Mutational analysis of an antibody Fv designed against a Schaalia PTS sugar transporter subunit

The target was subunit IIBC of a PTS sugar transporter from Schaalia, possibly represented by a single domain.

Target sequence: MEKEIAQALVDGLGGASNIAEIESCMVRIRVEVHNPLKVNDDALRVGPVIALVRVDEVIQIVAGEASEELAAHMLQLCKAQEENLSSVTAPRHAS

Starting Fv: VH: QVQLKESGPGILQPSQTLSLTCSFSGFSISASGFGASWIRQPSGKGLEWLAHITWEDEETYNPSLKSRLKISKDTSNNQVFLKITSVDTADTATYYCVQYPFYYWGQGTSVTVSS VL: DIVLTQSPGSLAVSLGQRATISCRASESVELYDLDVLHWYQQKPGQPPKLLIYRATKRASGIPDRFSGSGSRTDFTLTINPVEADDVATYYCQQHVNLRYTFGAGTKLEIK

Binder residues carry the prefix H: (heavy) or L: (light), and target residues have none. Numbering is sequential along each chain, not by an antibody scheme. The structures were computed, so every effect on binding is a prediction rather than a measurement.

The site comprised a loop and helix stretch from H34 to D42, a strand and loop segment from V53 to Q60, and the strand residues R28, R30 and E32. Initially, the heavy chain lay mainly against N35, P36, L37, D41, R54 and D56. The light chain covered V53, V55 and V58 and formed salt bridges around them. Each trial was built on, and compared with, the best design so far, termed the reference.

Trial 1. With H:P101->Y and L:Y32->S, predicted affinity fell. The CDR-H3 proline had rested against P36 and L37, while the CDR-L1 tyrosine had contacted V53 and made a backbone hydrogen bond to Q60. The variant could not be placed reliably, leaving crowding by the new ring and lost packing at the serine as possible causes.

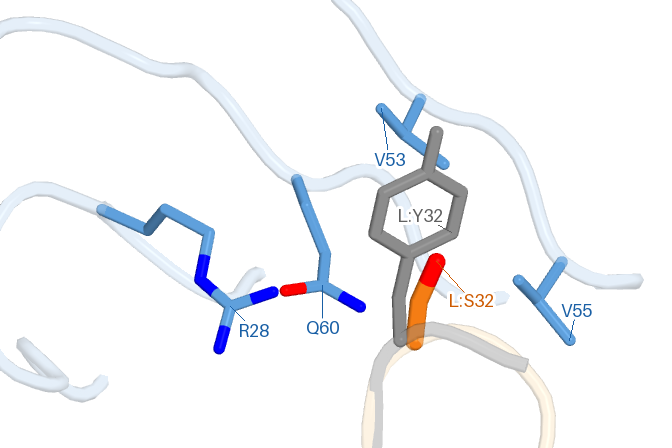
L:Y32->S near R28, V53, V55 and Q60, with the old side chain gray, the new one orange and target residues blue. Dashes in these pictures mark polar contacts in a single prediction; the text follows the consensus of the predictions, so the two can differ.

Trial 2. L:R54->F made predicted binding much weaker. This CDR-L2 arginine had formed a salt bridge with E57 and lain against V58. No dependable binding mode emerged, but phenylalanine cannot pair with a carboxylate, which suggested that the charge mattered.

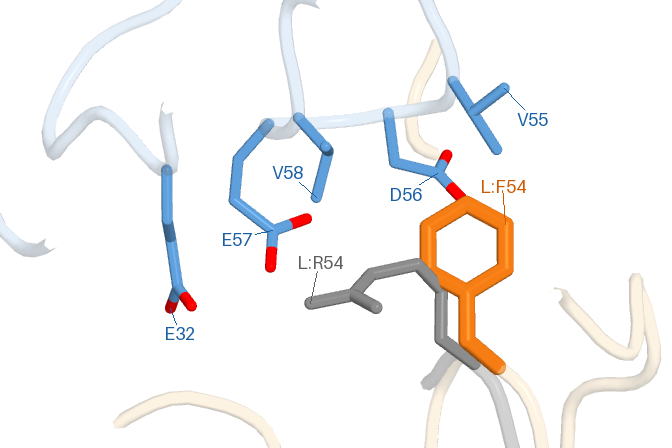
L:R54->F overlaid on the reference pose, near E32, D56, E57 and V58.

Trial 3. The combination of H:Y100->K, L:Y53->F and L:R54->S was predicted to bind far worse. H:Y100 had lacked a stable contact, whereas both light-chain residues had engaged E57. The new arrangement was uncertain. Loss of the arginine's salt bridge would fit trial 2, although the other mutations may have contributed.

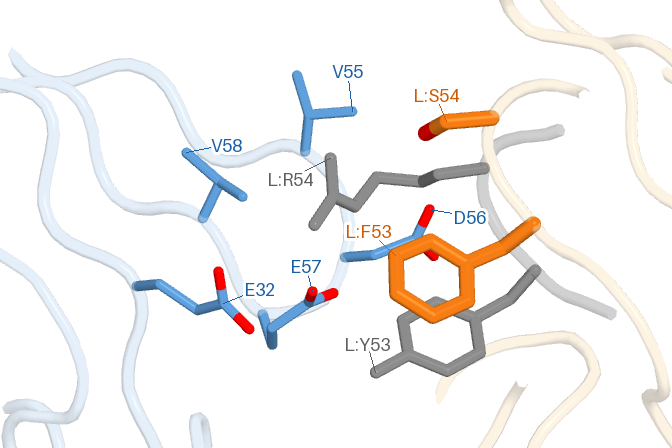
L:R54->S and L:Y53->F overlaid on the reference pose, near E32, E57 and V58.

Trial 4. Predicted affinity rose with H:F102->L, and this variant became the reference. The CDR-H3 leucine kept the ring's contacts with N35 and P36 and also reached L37, while neighboring H:P101 exchanged L37 for D56. A smaller, branched hydrophobic side chain apparently fitted this surface more closely.

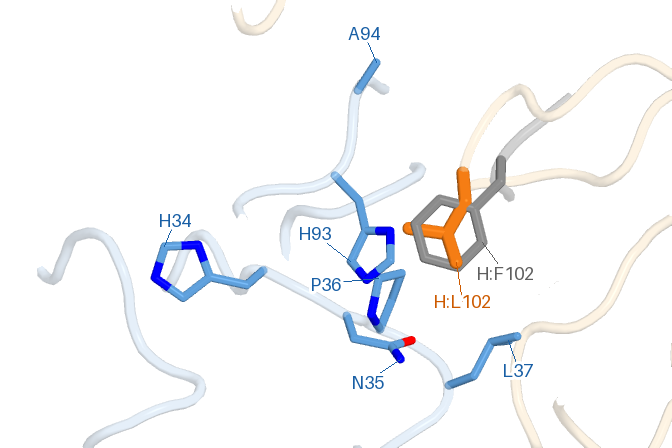
H:F102->L beside H34, N35, P36 and L37.

Trial 5. L:L34->Y weakened predicted binding. The CDR-L1 leucine had touched R30, V55 and V58, of which tyrosine retained only V58. L:Y32 also lost its backbone hydrogen bond to Q60. New packing elsewhere on L37, V55 and Q60 did not compensate, suggesting that the ring was too bulky for this spot.

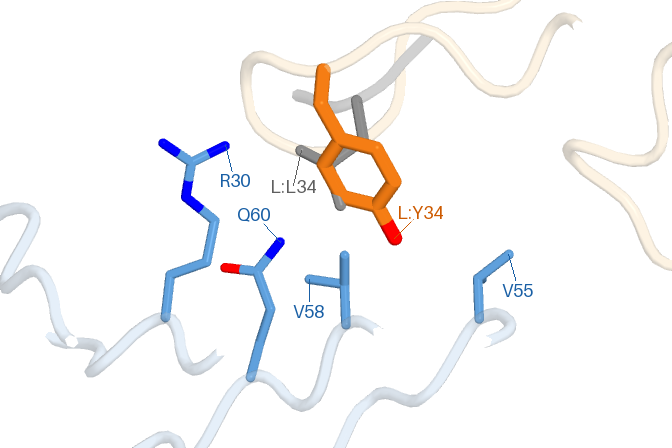
L:L34->Y among R30, V55, V58 and Q60.

Trial 6. After H:A31->M, L:L34->Y and L:A59->I, predicted affinity fell sharply. H:A31 had only grazed L37, and L:A59 had no persistent partner. The leucine's packing was probably disturbed again, but without a trustworthy model of the complex, the larger loss went unexplained.

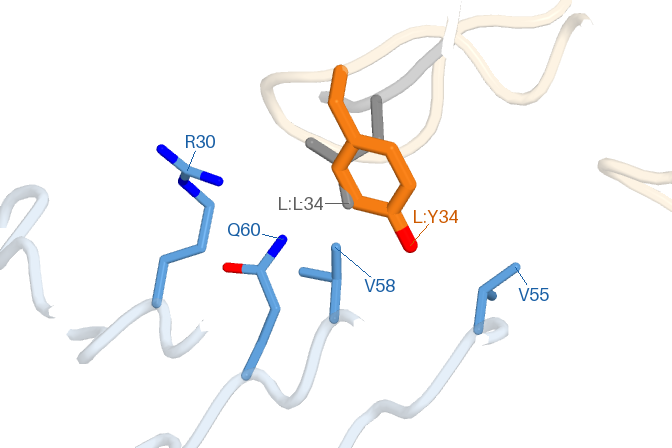
L:L34->Y in the triple variant, with R30, V55, V58 and Q60.

Trial 7. Predicted binding was far weaker with H:S32->R, H:Y104->N and L:H95->M. The two heavy-chain residues had made only glancing contacts, while L:H95 in CDR-L3 had hydrogen-bonded to D56. Methionine would be unlikely to replace that bond, although the variant's orientation was unresolved and no single cause could be assigned.

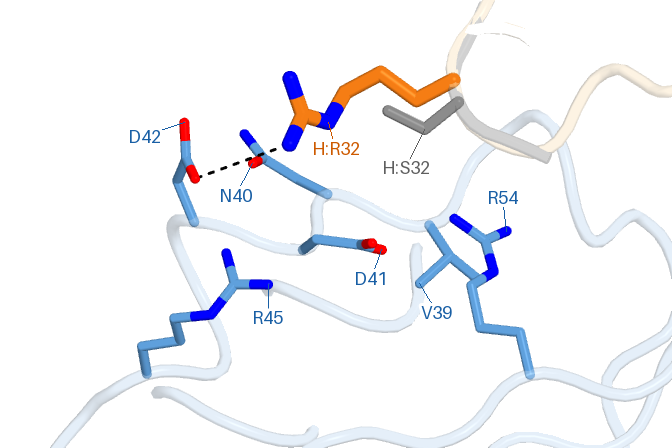
H:S32->R near V39, D41, D42, R45 and R54.

Trial 8. A variant carrying H:F27->I and H:P101->K was predicted to bind much worse. H:F27 in CDR-H1 had contacted L37, and the proline had met P36 and D56. The new contacts could not be established. Replacing a rigid proline with a long, charged side chain may have disrupted CDR-H3.

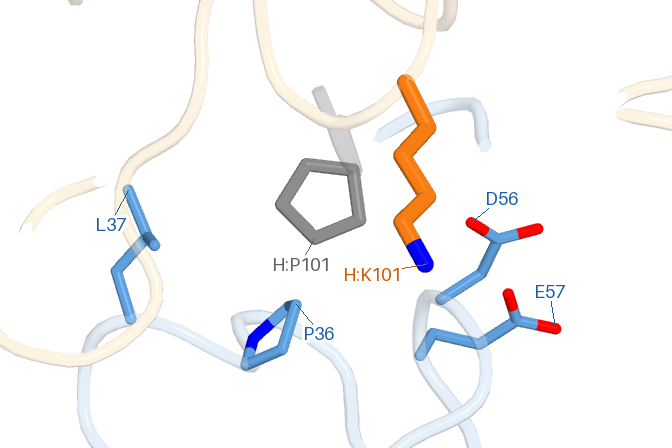
H:P101->K overlaid on the reference pose, near P36, L37, D56 and E57.

Trial 9. Together, H:S32->D and L:L31->Q strengthened predicted binding, and both were kept. Where serine had skimmed the surface, aspartate packed against D41 and hydrogen-bonded to its backbone, despite their like charges. Glutamine loosened the contact with V55. H:A31 also settled against L37, and H:Y100 gained packing and a hydrogen bond to the backbone at D56. These gains plausibly outweighed the repulsion, but neither mutation was tested alone.

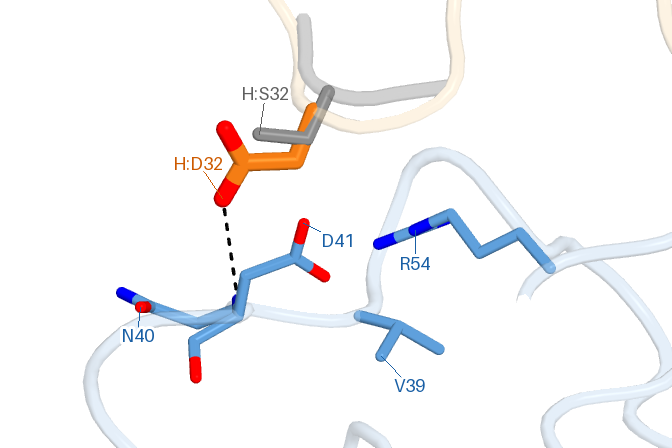
H:S32->D beside V39, N40, D41 and R54.

Trial 10. H:D32->E, H:Y100->M and L:Y32->V produced a large fall in predicted affinity. Glutamate kept the bond to the D41 backbone but brought its charge near D42 as well. Methionine lost the D56 contacts, whereas valine preserved those of L:Y32. Added repulsion and lost packing, including that of H:W55 on R54, may have outweighed new light-chain bonds to E21 and E32.

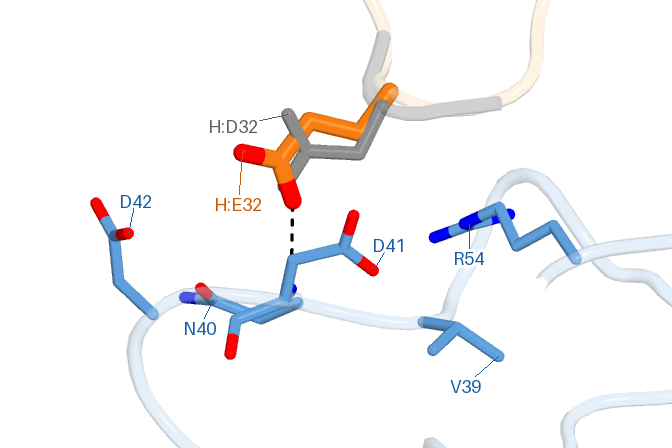
H:D32->E beside V39, N40, D41, D42 and R54.

Trial 11. With H:F34->L, H:P101->L and H:L102->V, predicted binding was much weaker. H:F34 had brushed L37, the proline had spanned P36, L37 and D56, and H:L102 had rested on P36. No reliable complex was obtained. All three replacements were hydrophobic, so shape or loop conformation probably mattered beyond nonpolar character.

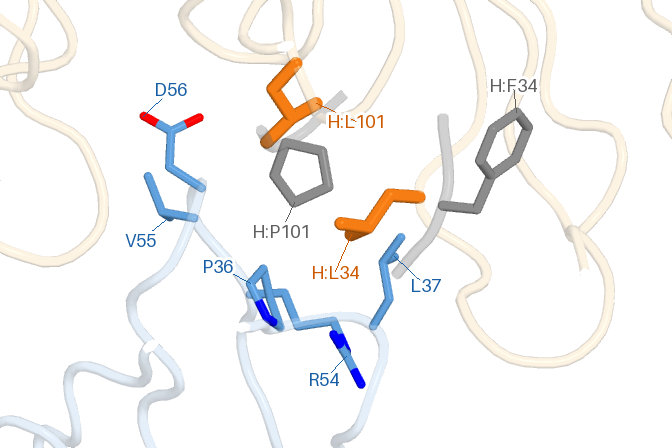
H:P101->L and H:F34->L overlaid on the reference pose, near P36, L37 and D56.

Trial 12. The variant with L:E30->D, L:Q31->E and L:N97->G was predicted to bind better and became the reference. Light-chain positions 30 and 97 had no stable target contact before or after, and position 31 still only grazed V55. L:Y32 lost its packing on V55, and L:H38 its hydrogen bond to D56. The contacts did not explain the gain.

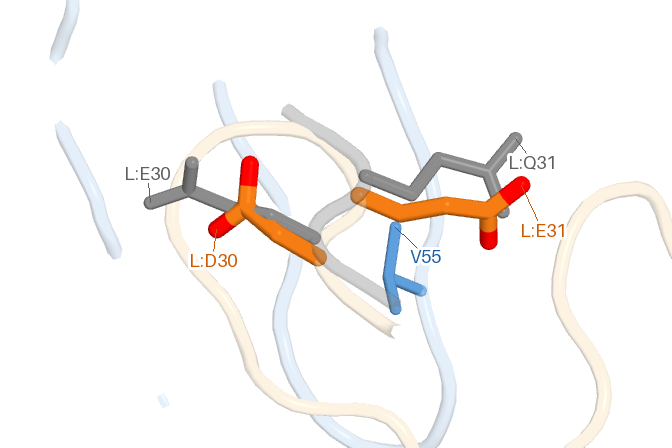
L:Q31->E and L:E30->D shown with V55.

Trial 13. H:Y100->N with L:Y53->H left predicted affinity essentially unchanged, and the reference was retained. Asparagine gave up the tyrosine's contacts with D56. Histidine replaced packing on E57 with a hydrogen bond, and L:H38 regained its bond to D56. Losses and gains may have canceled.

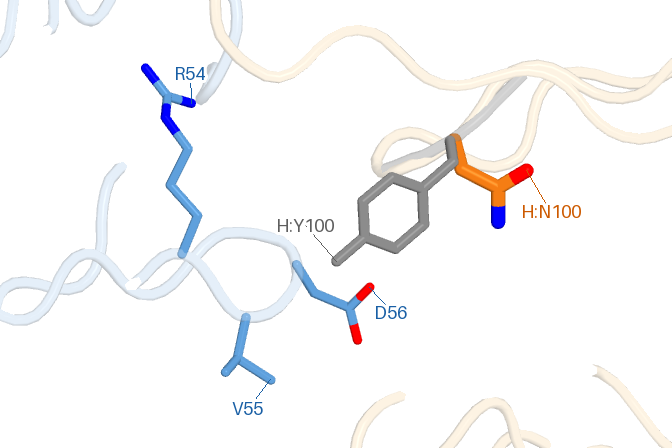
H:Y100->N near R54, V55 and D56.

Trial 14. Predicted affinity rose with H:F27->I, L:E31->Q and L:Y100->W, and all three were carried forward. Isoleucine maintained the contact with L37, which H:L102 now also reached. The restored glutamine remained marginal at V55, and neither aromatic residue at light-chain position 100 engaged the target steadily. Credit could not be apportioned, but tolerance of isoleucine pointed to the lysine as the likelier problem in trial 8.

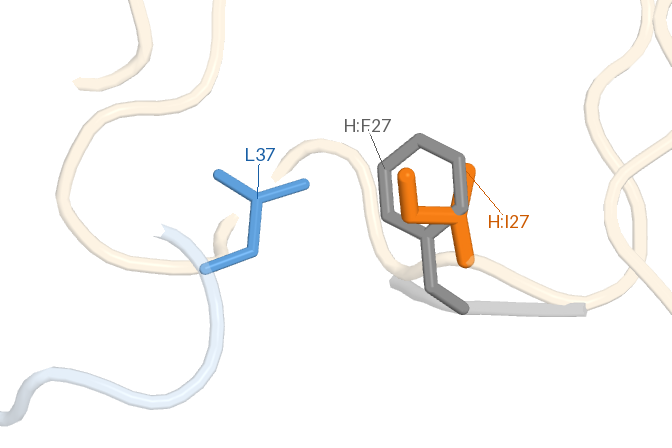
H:F27->I beside L37.

Trial 15. L:Y32->F was predicted to bind about equally well and was not adopted. Packing on V53 and the backbone hydrogen bond to Q60 both persisted, so the hydroxyl appeared dispensable.

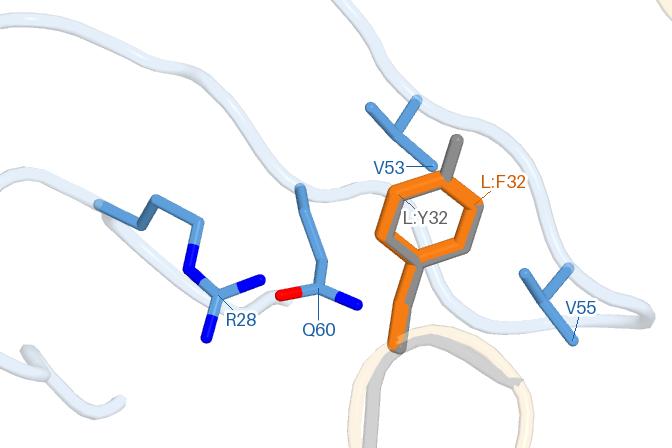
L:Y32->F near R28, V53, V55 and Q60.

Trial 16. H:P101->A, L:Y32->N and L:D33->T greatly weakened predicted binding. Alanine kept D56 but lost P36 and L37, and H:L102 also left L37. Threonine forfeited the salt bridge to R30 and merely brushed Q60. Asparagine retained the tyrosine's contacts, making the other two mutations the more probable causes.

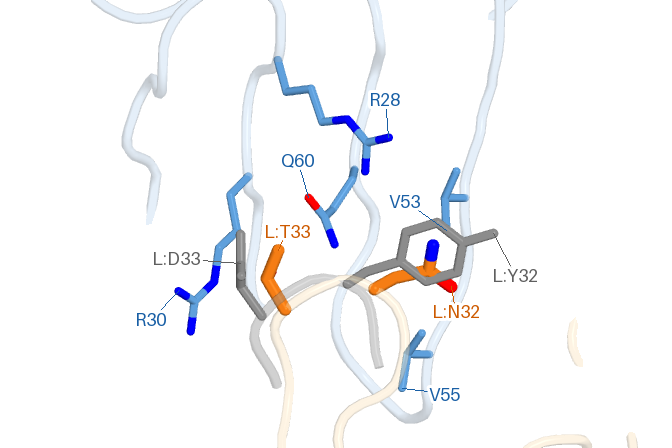
L:Y32->N and L:D33->T near R28, R30, V53, V55 and Q60.

The best design came from trial 14 and was predicted to bind far better than the start, with a confidently modeled interface. It carried H:F27->I, H:S32->D, H:F102->L, L:E30->D, L:L31->Q, L:N97->G and L:Y100->W.

Final Fv: VH: QVQLKESGPGILQPSQTLSLTCSFSGISISADGFGASWIRQPSGKGLEWLAHITWEDEETYNPSLKSRLKISKDTSNNQVFLKITSVDTADTATYYCVQYPLYYWGQGTSVTVSS VL: DIVLTQSPGSLAVSLGQRATISCRASESVDQYDLDVLHWYQQKPGQPPKLLIYRATKRASGIPDRFSGSGSRTDFTLTINPVEADDVATYYCQQHVGLRWTFGAGTKLEIK

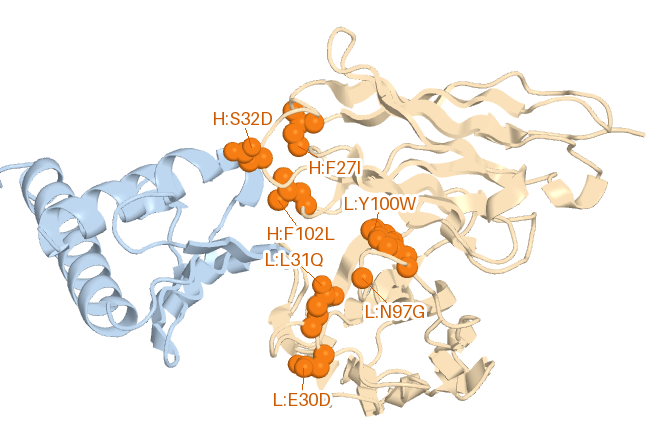
The final complex, with the target pale blue, the binder pale orange and side chains differing from the start as orange spheres.

Overall, the predictions favored compact nonpolar side chains around P36 and L37, supplied by H:I27, H:P101 and H:L102, and a short hydrogen-bond acceptor, H:D32, at the D41 backbone. Favored designs offered D56 hydrogen bonds from H:Y100, H:Y103 and L:H95, although H:Y100 was replaceable in one combination. They covered the target valines with L:L34 and either tyrosine or phenylalanine at light-chain position 32. They also matched charges, pairing L:D33 with R30, L:R54 with E32 and E57, and L:K57 with E32. The predictions disfavored removing the charge of L:R54 or enlarging L:L34 to tyrosine. Every variant that replaced H:P101 was also predicted to bind worse, though each carried other mutations.